Researcher: The target is a chemotaxis phosphatase CheX-like domain-containing protein from Pirellulaceae.

Target sequence: MSRPAIEVIDEEFSNAISELFDFYCDSEIQPKIMTRRESAELLHCEADACCTNKEMVTSSIGICGSGLRCSIGLLTHAQTISKLCQGSAQCPTDWAGELANQLAGRFKNRIAAYDVSCQMGLPVSVRGLQLGFTTGCDQQTIQAVRLDFGVVIVLLHVNVDPALSWEHHPDLVSADEGSLHFF

Starting minibinder: MIEQKIKAKITQDGDKLKAKIIFIWQDEDGETFEDTITLIFNAEDPKAKEIIEDLEEKADEVEYER

Structure prediction before any mutation:
């Protein structure tokens, strides 16, 4: 059964986000993936928050495959990512890069079940101050993850052929559930 | 392997600075694609200079506009 690639991408990106945050959150921290509308409103409301002394971090990583070019971005406060990833001596920009890399890897593994082969770049992380935030991209999916101690904004920019369709391969799904099958 | 590049465009509009951060990826066939994040901060904030200097260190190209 064939599905539009953009539909699969949207679904599997959300699944990858859930997997990532379930991994980092214990049973007392319940991550909530916000709707796209709520996430976009949150991004626009940053100008109302007086956070001139609060450091933000952002990280971006590219993914390229046959008919697929996209990027995954993370944007959050330094204190939020430090608390999410506690137990490490890494600085917030290193953690932002690591999370972006893991999210991209989970996404890549999930779309591999549709016989999609892609390569990941390396994450690139920068610091910022929060006064406001705008993206310059036309095609962007924004999904925020609310935690007890802050919000992580996740961005997905996609460039795929609108006629591209993908087919789910159940055998590949079994292999992608965290292990390789050896026959 | 995807090659990656960062460009920064820094614009000052009155007492506000805008740092447009452009992430550029190039695939094996030489095709490029971009992602852009713009941060806006108070030009007079003491941390603004530190963040701009950090961005200048990391970016492959930096442009200053008006």

Modeller: The structures and binding effects are computed rather than measured, and may be mistaken.

Researcher: On the binder's helix, D54 forms a salt bridge with target R127. What does D54H do?

Modeller: Predicted affinity rises, and this candidate becomes the incumbent. Histidine rests against target V126 and R127 and hydrogen bonds to the R127 backbone, which probably outweighs the lost charge pair.

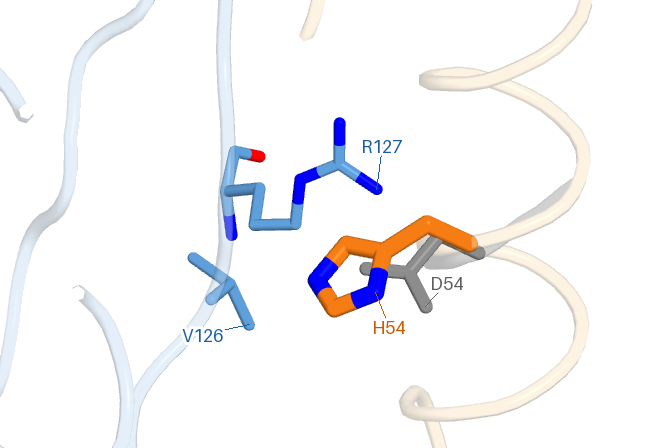
D54H is shown with target V126 and R127, the old side chain gray, the new one orange and target residues blue. These views use one predicted model apiece and draw its polar contacts as dashes; a bond that most other predictions lack is treated as absent in the text.

Researcher: D35, on the binder's third strand, hydrogen bonds to target S71, Q140 and H157. What about D35Y?

Modeller: The modelled interaction gets weaker, so aspartate stays. Tyrosine lies against target S60 and S71 without those hydrogen bonds, suggesting that bulk is a poor substitute in this polar patch.

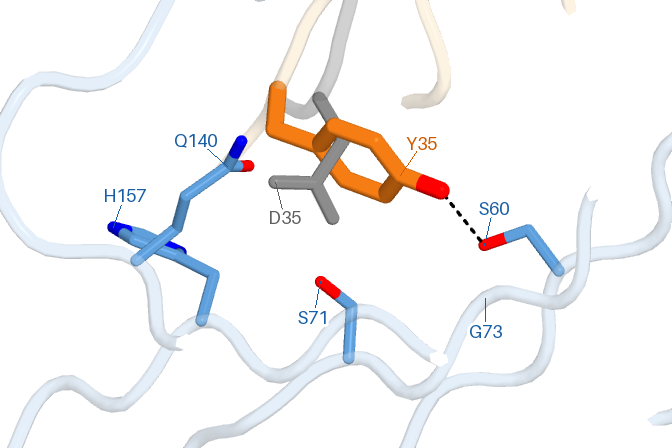
D35Y is shown with target S60, S71, Q140 and H157.

Researcher: Binder H54 touches target V126 and R127. How does H54S fare?

Modeller: It is predicted to bind more weakly. Serine only grazes R127 and seems too short to reproduce histidine's packing and backbone hydrogen bond.

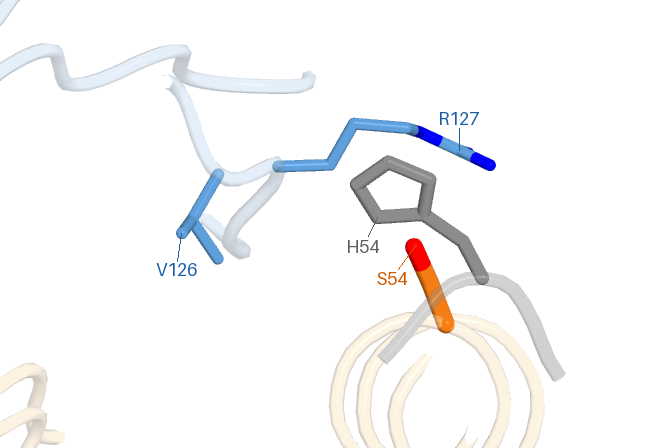
H54S is shown with target V126 and R127.

Researcher: And H54F, replacing the same histidine beside target V126 and R127?

Modeller: Predicted affinity falls, so histidine remains. Phenylalanine still meets V126, but its ring cannot hydrogen bond to R127. The site apparently rewards a ring that also carries a polar group.

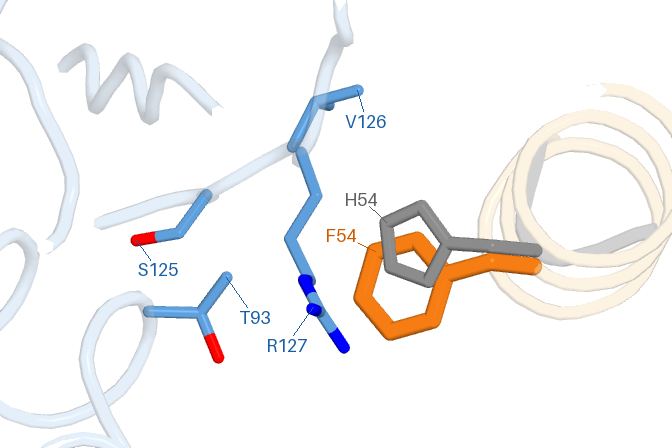
H54F is shown with target S125, V126 and R127.

Researcher: Further along the binder's helix, K58 leans on target V126. What happens with K58L?

Modeller: The modelled interaction gets much weaker, and lysine stays. Leucine contacts target V124 instead. Lysine's reach or charge may matter, though that shift hardly explains so large a drop.

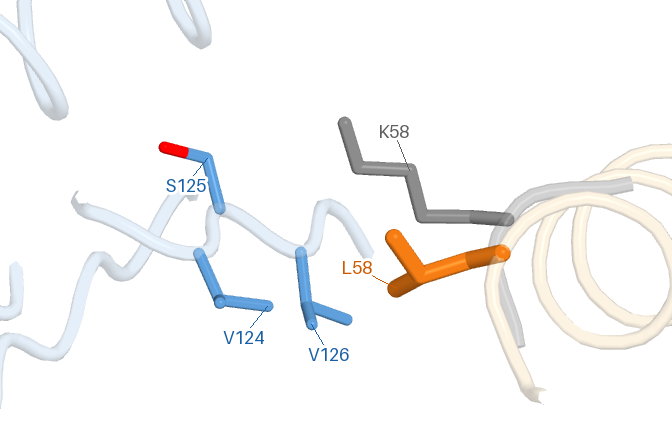
K58L is shown with target V124, S125 and V126.

Researcher: I51, also on the binder's helix, sits against target R127, G128 and L129. What about I51L?

Modeller: Predicted affinity falls sharply, so isoleucine is retained. Leucine keeps only a glancing contact with R127. The two side chains are the same size, so shape is the likely cause.

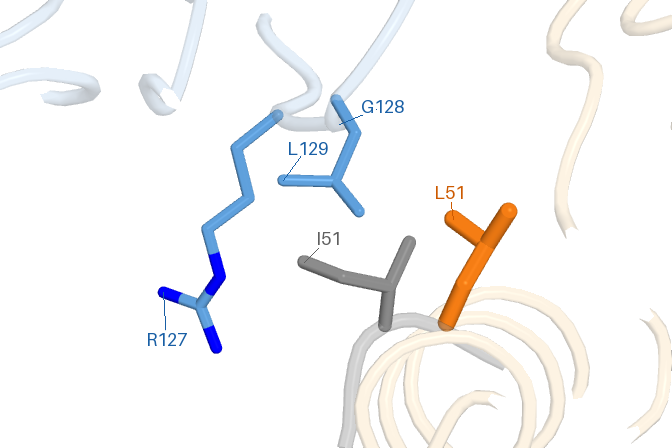
I51L is shown with target R127, G128 and L129.

Researcher: On the binder's third strand, L39 touches target G128. What follows from L39K?

Modeller: This candidate is predicted to bind far more weakly and is dropped. Its placement is too uncertain to describe new contacts. Putting a charge where a nonpolar side chain packed may be costly.

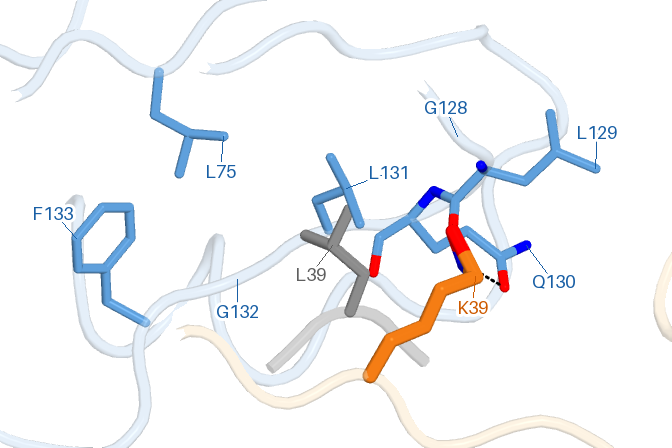
L39K is shown with target L75 and G128 through F133.

Researcher: Binder T38 pairs with target T134 through a backbone hydrogen bond. What does T38N do?

Modeller: The modelled interaction gets stronger, and the mutation joins the incumbent. Asparagine only brushes target T134 through C137 here, so the contacts don't explain the gain.

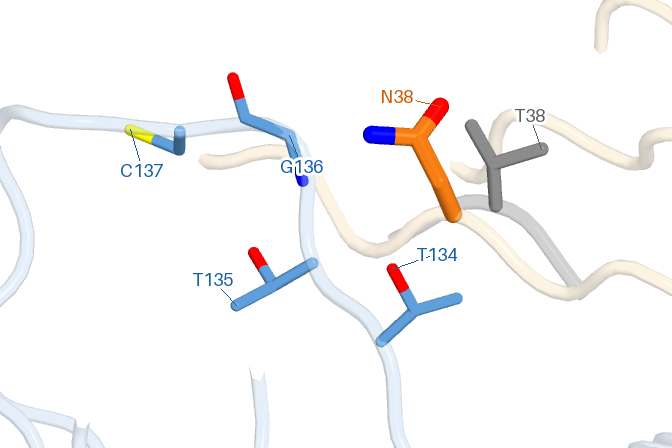
T38N is shown with target T134, T135, G136 and C137.

Researcher: F33, on the same binder strand, contacts target C70, S71 and H157 through N159. How about F33W?

Modeller: It is predicted to bind more tightly and is carried forward. Tryptophan settles against target G62, C64, R69 and C70 and hydrogen bonds to the C70 backbone. Its broader ring and its NH donor, which phenylalanine lacks, probably both help.

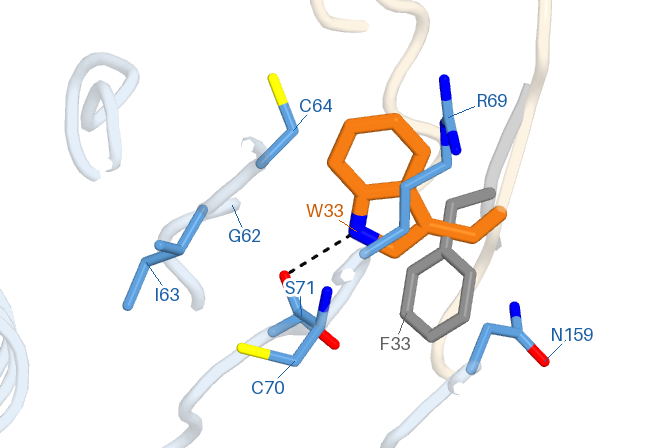
F33W is shown with target G62, C64, R69, C70 and S71.

Researcher: Binder L39 now touches target G128 and Q130. What does L39I change?

Modeller: Predicted affinity falls, leaving the incumbent in place. Isoleucine keeps G128 but trades Q130 for target L129, and binder W25 loses its hydrogen bond to target S60. Branching next to the backbone may fit poorly here.

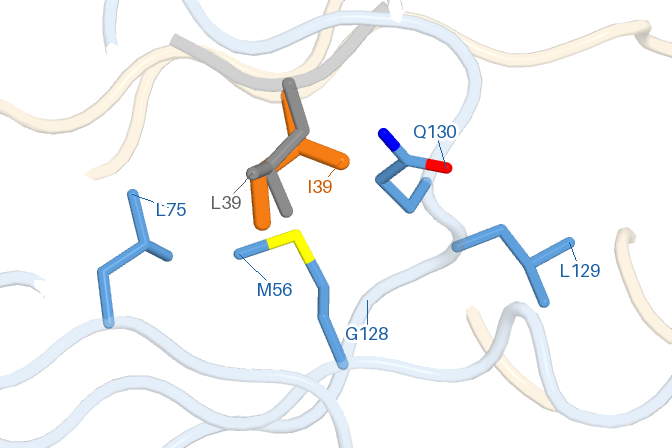
L39I is shown with target G128, L129 and Q130.

Researcher: Further along that strand, binder F41 rests on target L129. And F41M?

Modeller: The modelled interaction gets weaker, so phenylalanine stays. Methionine still reaches L129, but binder W25 and D35 lose hydrogen bonds to target S60. A rigid ring may seat the binder better than a flexible chain.

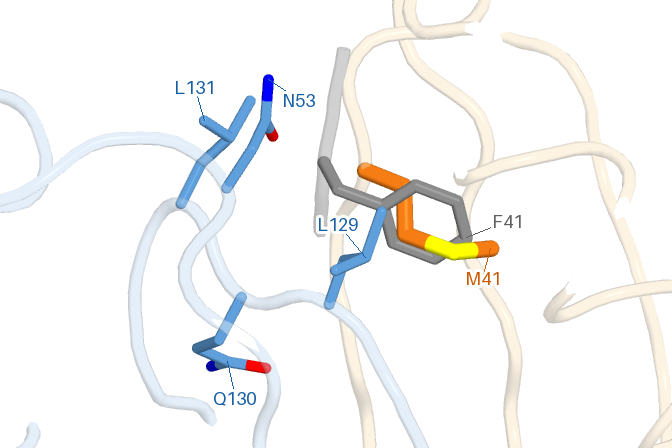
F41M is shown with target N53, L129, Q130 and L131.

Researcher: F23, on the binder's second strand, covers target T58, S60, V124 and V126, while E50 on its helix forms a salt bridge with target R127. What about F23L/E50K?

Modeller: Predicted affinity falls steeply, and neither mutation is kept. Leucine retains only V124, and lysine finds no stable partner. Reduced packing and the lost salt bridge are both plausible causes, but their effects can't be separated.

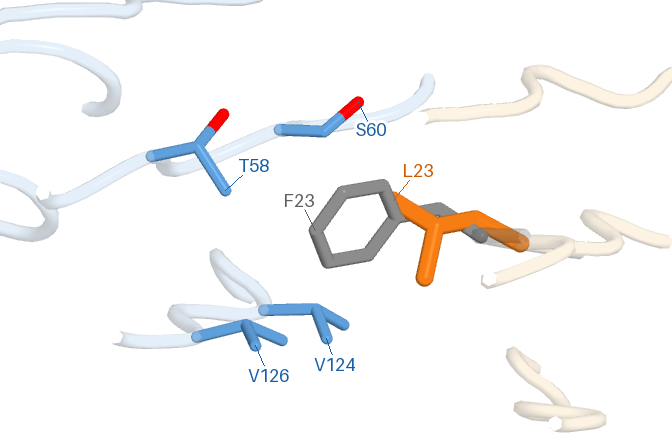
F23L is shown with target T58, S60, V124 and V126.

Researcher: W25, on the binder's second strand, touches target S60, I61, G62 and V124 and hydrogen bonds to S60. Binder L39 meets target G128 and Q130. How does W25H/L39M fare?

Modeller: The pair is predicted to bind more tightly, and both enter the incumbent. Histidine keeps the hydrogen bond and the contacts with S60 through G62, while methionine keeps G128. Binder E50 and L55 gain packing against target R127 and V126, respectively. A smaller ring or a more flexible chain may let the helix settle, but neither mutation can be credited alone.

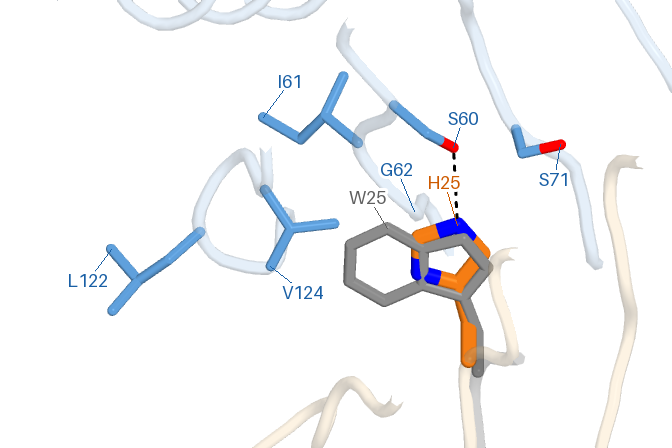
W25H is shown with target S60, I61, G62 and V124.

Researcher: Binder I40 makes a backbone hydrogen bond with target L131, and binder I51 lies against target R127 through L129. What does I40A/I51Y do?

Modeller: Predicted affinity is about the same, so the incumbent stands. Alanine only skims target L129 and Q130. Tyrosine keeps isoleucine's contacts and hydrogen bonds to target E55, which loses its salt bridge with binder K47. Gains and losses may cancel.

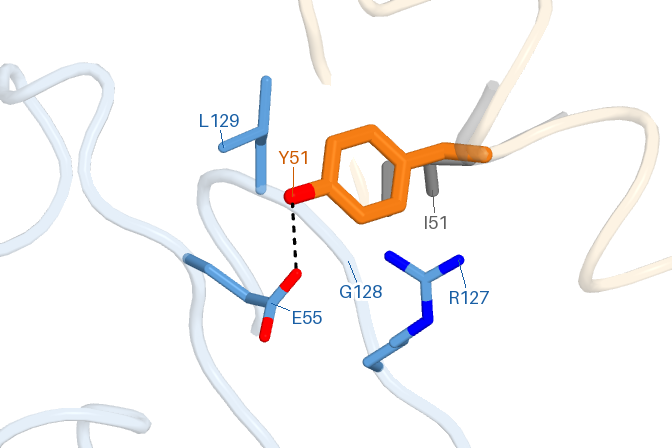
I51Y is shown with target E55, R127, G128 and L129.

Researcher: E31, on the binder's third strand, just grazes target R69. What about E31K?

Modeller: The modelled interaction is essentially unchanged, and glutamate stays. Lysine lies against R69, bringing positive charges together. Packing may offset repulsion, or the position may contribute little.

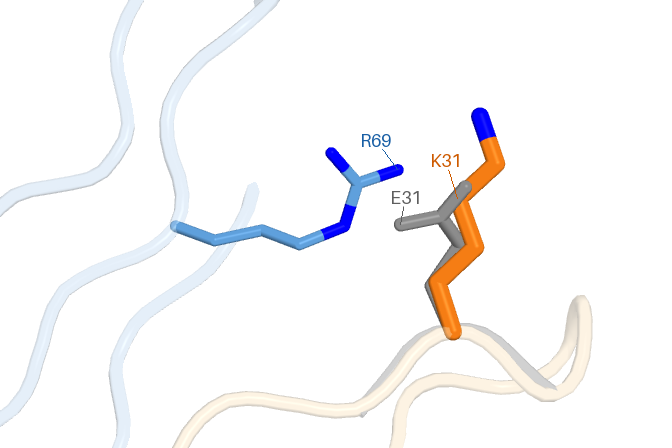
E31K is shown with target R69.

Researcher: Binder N38 now hydrogen bonds to the backbone and side chain of target T134. What happens on reverting it with N38T?

Modeller: Predicted affinity holds roughly level, and asparagine remains. Threonine rests against T134 without those hydrogen bonds. Asparagine's earlier advantage may therefore depend on the surrounding sequence.

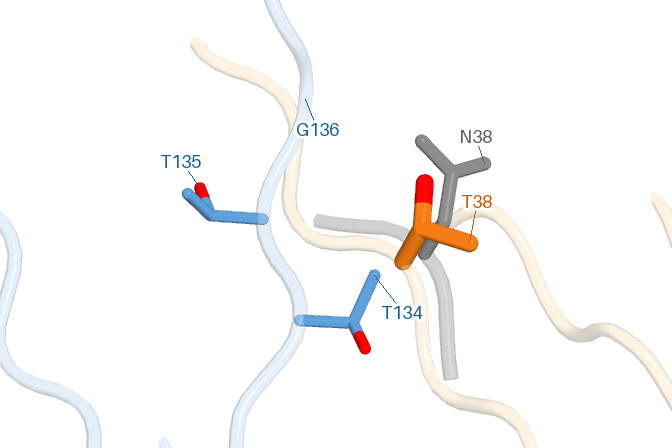
N38T is shown with target T134, T135 and G136.

Researcher: I6, on the binder's first strand, contacts target V124, and binder E31 brushes target R69. And I6V/E31T?

Modeller: This candidate is predicted to bind about as tightly and is not adopted. Valine still meets V124 and threonine still grazes R69, suggesting that both positions have some latitude.

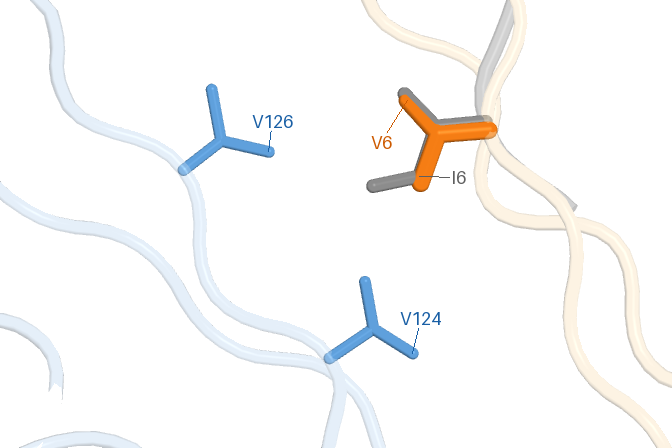
I6V is shown with target V124 and V126.

Researcher: Which design comes out best overall?

Modeller: The incumbent carrying W25H/F33W/T38N/L39M/D54H, which is predicted to bind far more tightly than the start and has a confidently modelled interface.

Final sequence: MIEQKIKAKITQDGDKLKAKIIFIHQDEDGETWEDTINMIFNAEDPKAKEIIEHLEEKADEVEYER

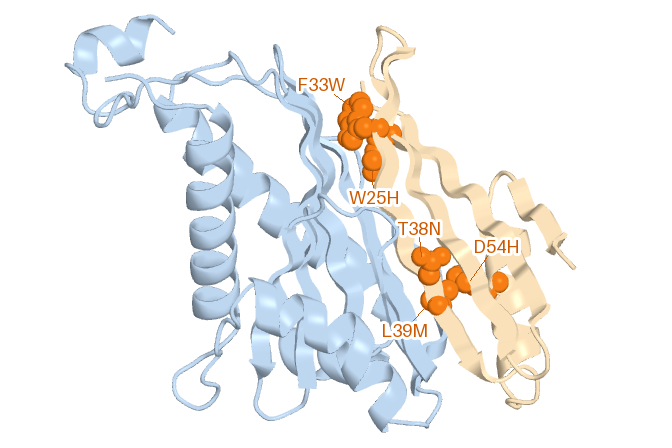
The whole final complex is shown with the target pale blue, the binder pale orange and side chains that differ from the start as orange spheres.

Researcher: What does this target want from a binder?

Modeller: The predictions favor rings that both pack and hydrogen bond: binder H54 against target V126 and R127, and binder W33 at target C70. Binder H25 plays a similar role at target S60, though its gain comes jointly with M39.

They also favor a small polar residue, aspartate, at binder position 35 near target S71, and lysine at 58. Around target G128 and L129, the preferred binder residues are F41, a nonpolar chain such as methionine or leucine at 39, and I51, with tyrosine tolerated there alongside I40A. Binder positions 6, 31 and 38 look more forgiving.

The changes to avoid, on these predictions, are lysine or isoleucine at 39, leucine at 51 or 58, serine or phenylalanine at 54, tyrosine at 35, methionine at 41, and giving up the binder's F23 ring and E50 salt bridge together.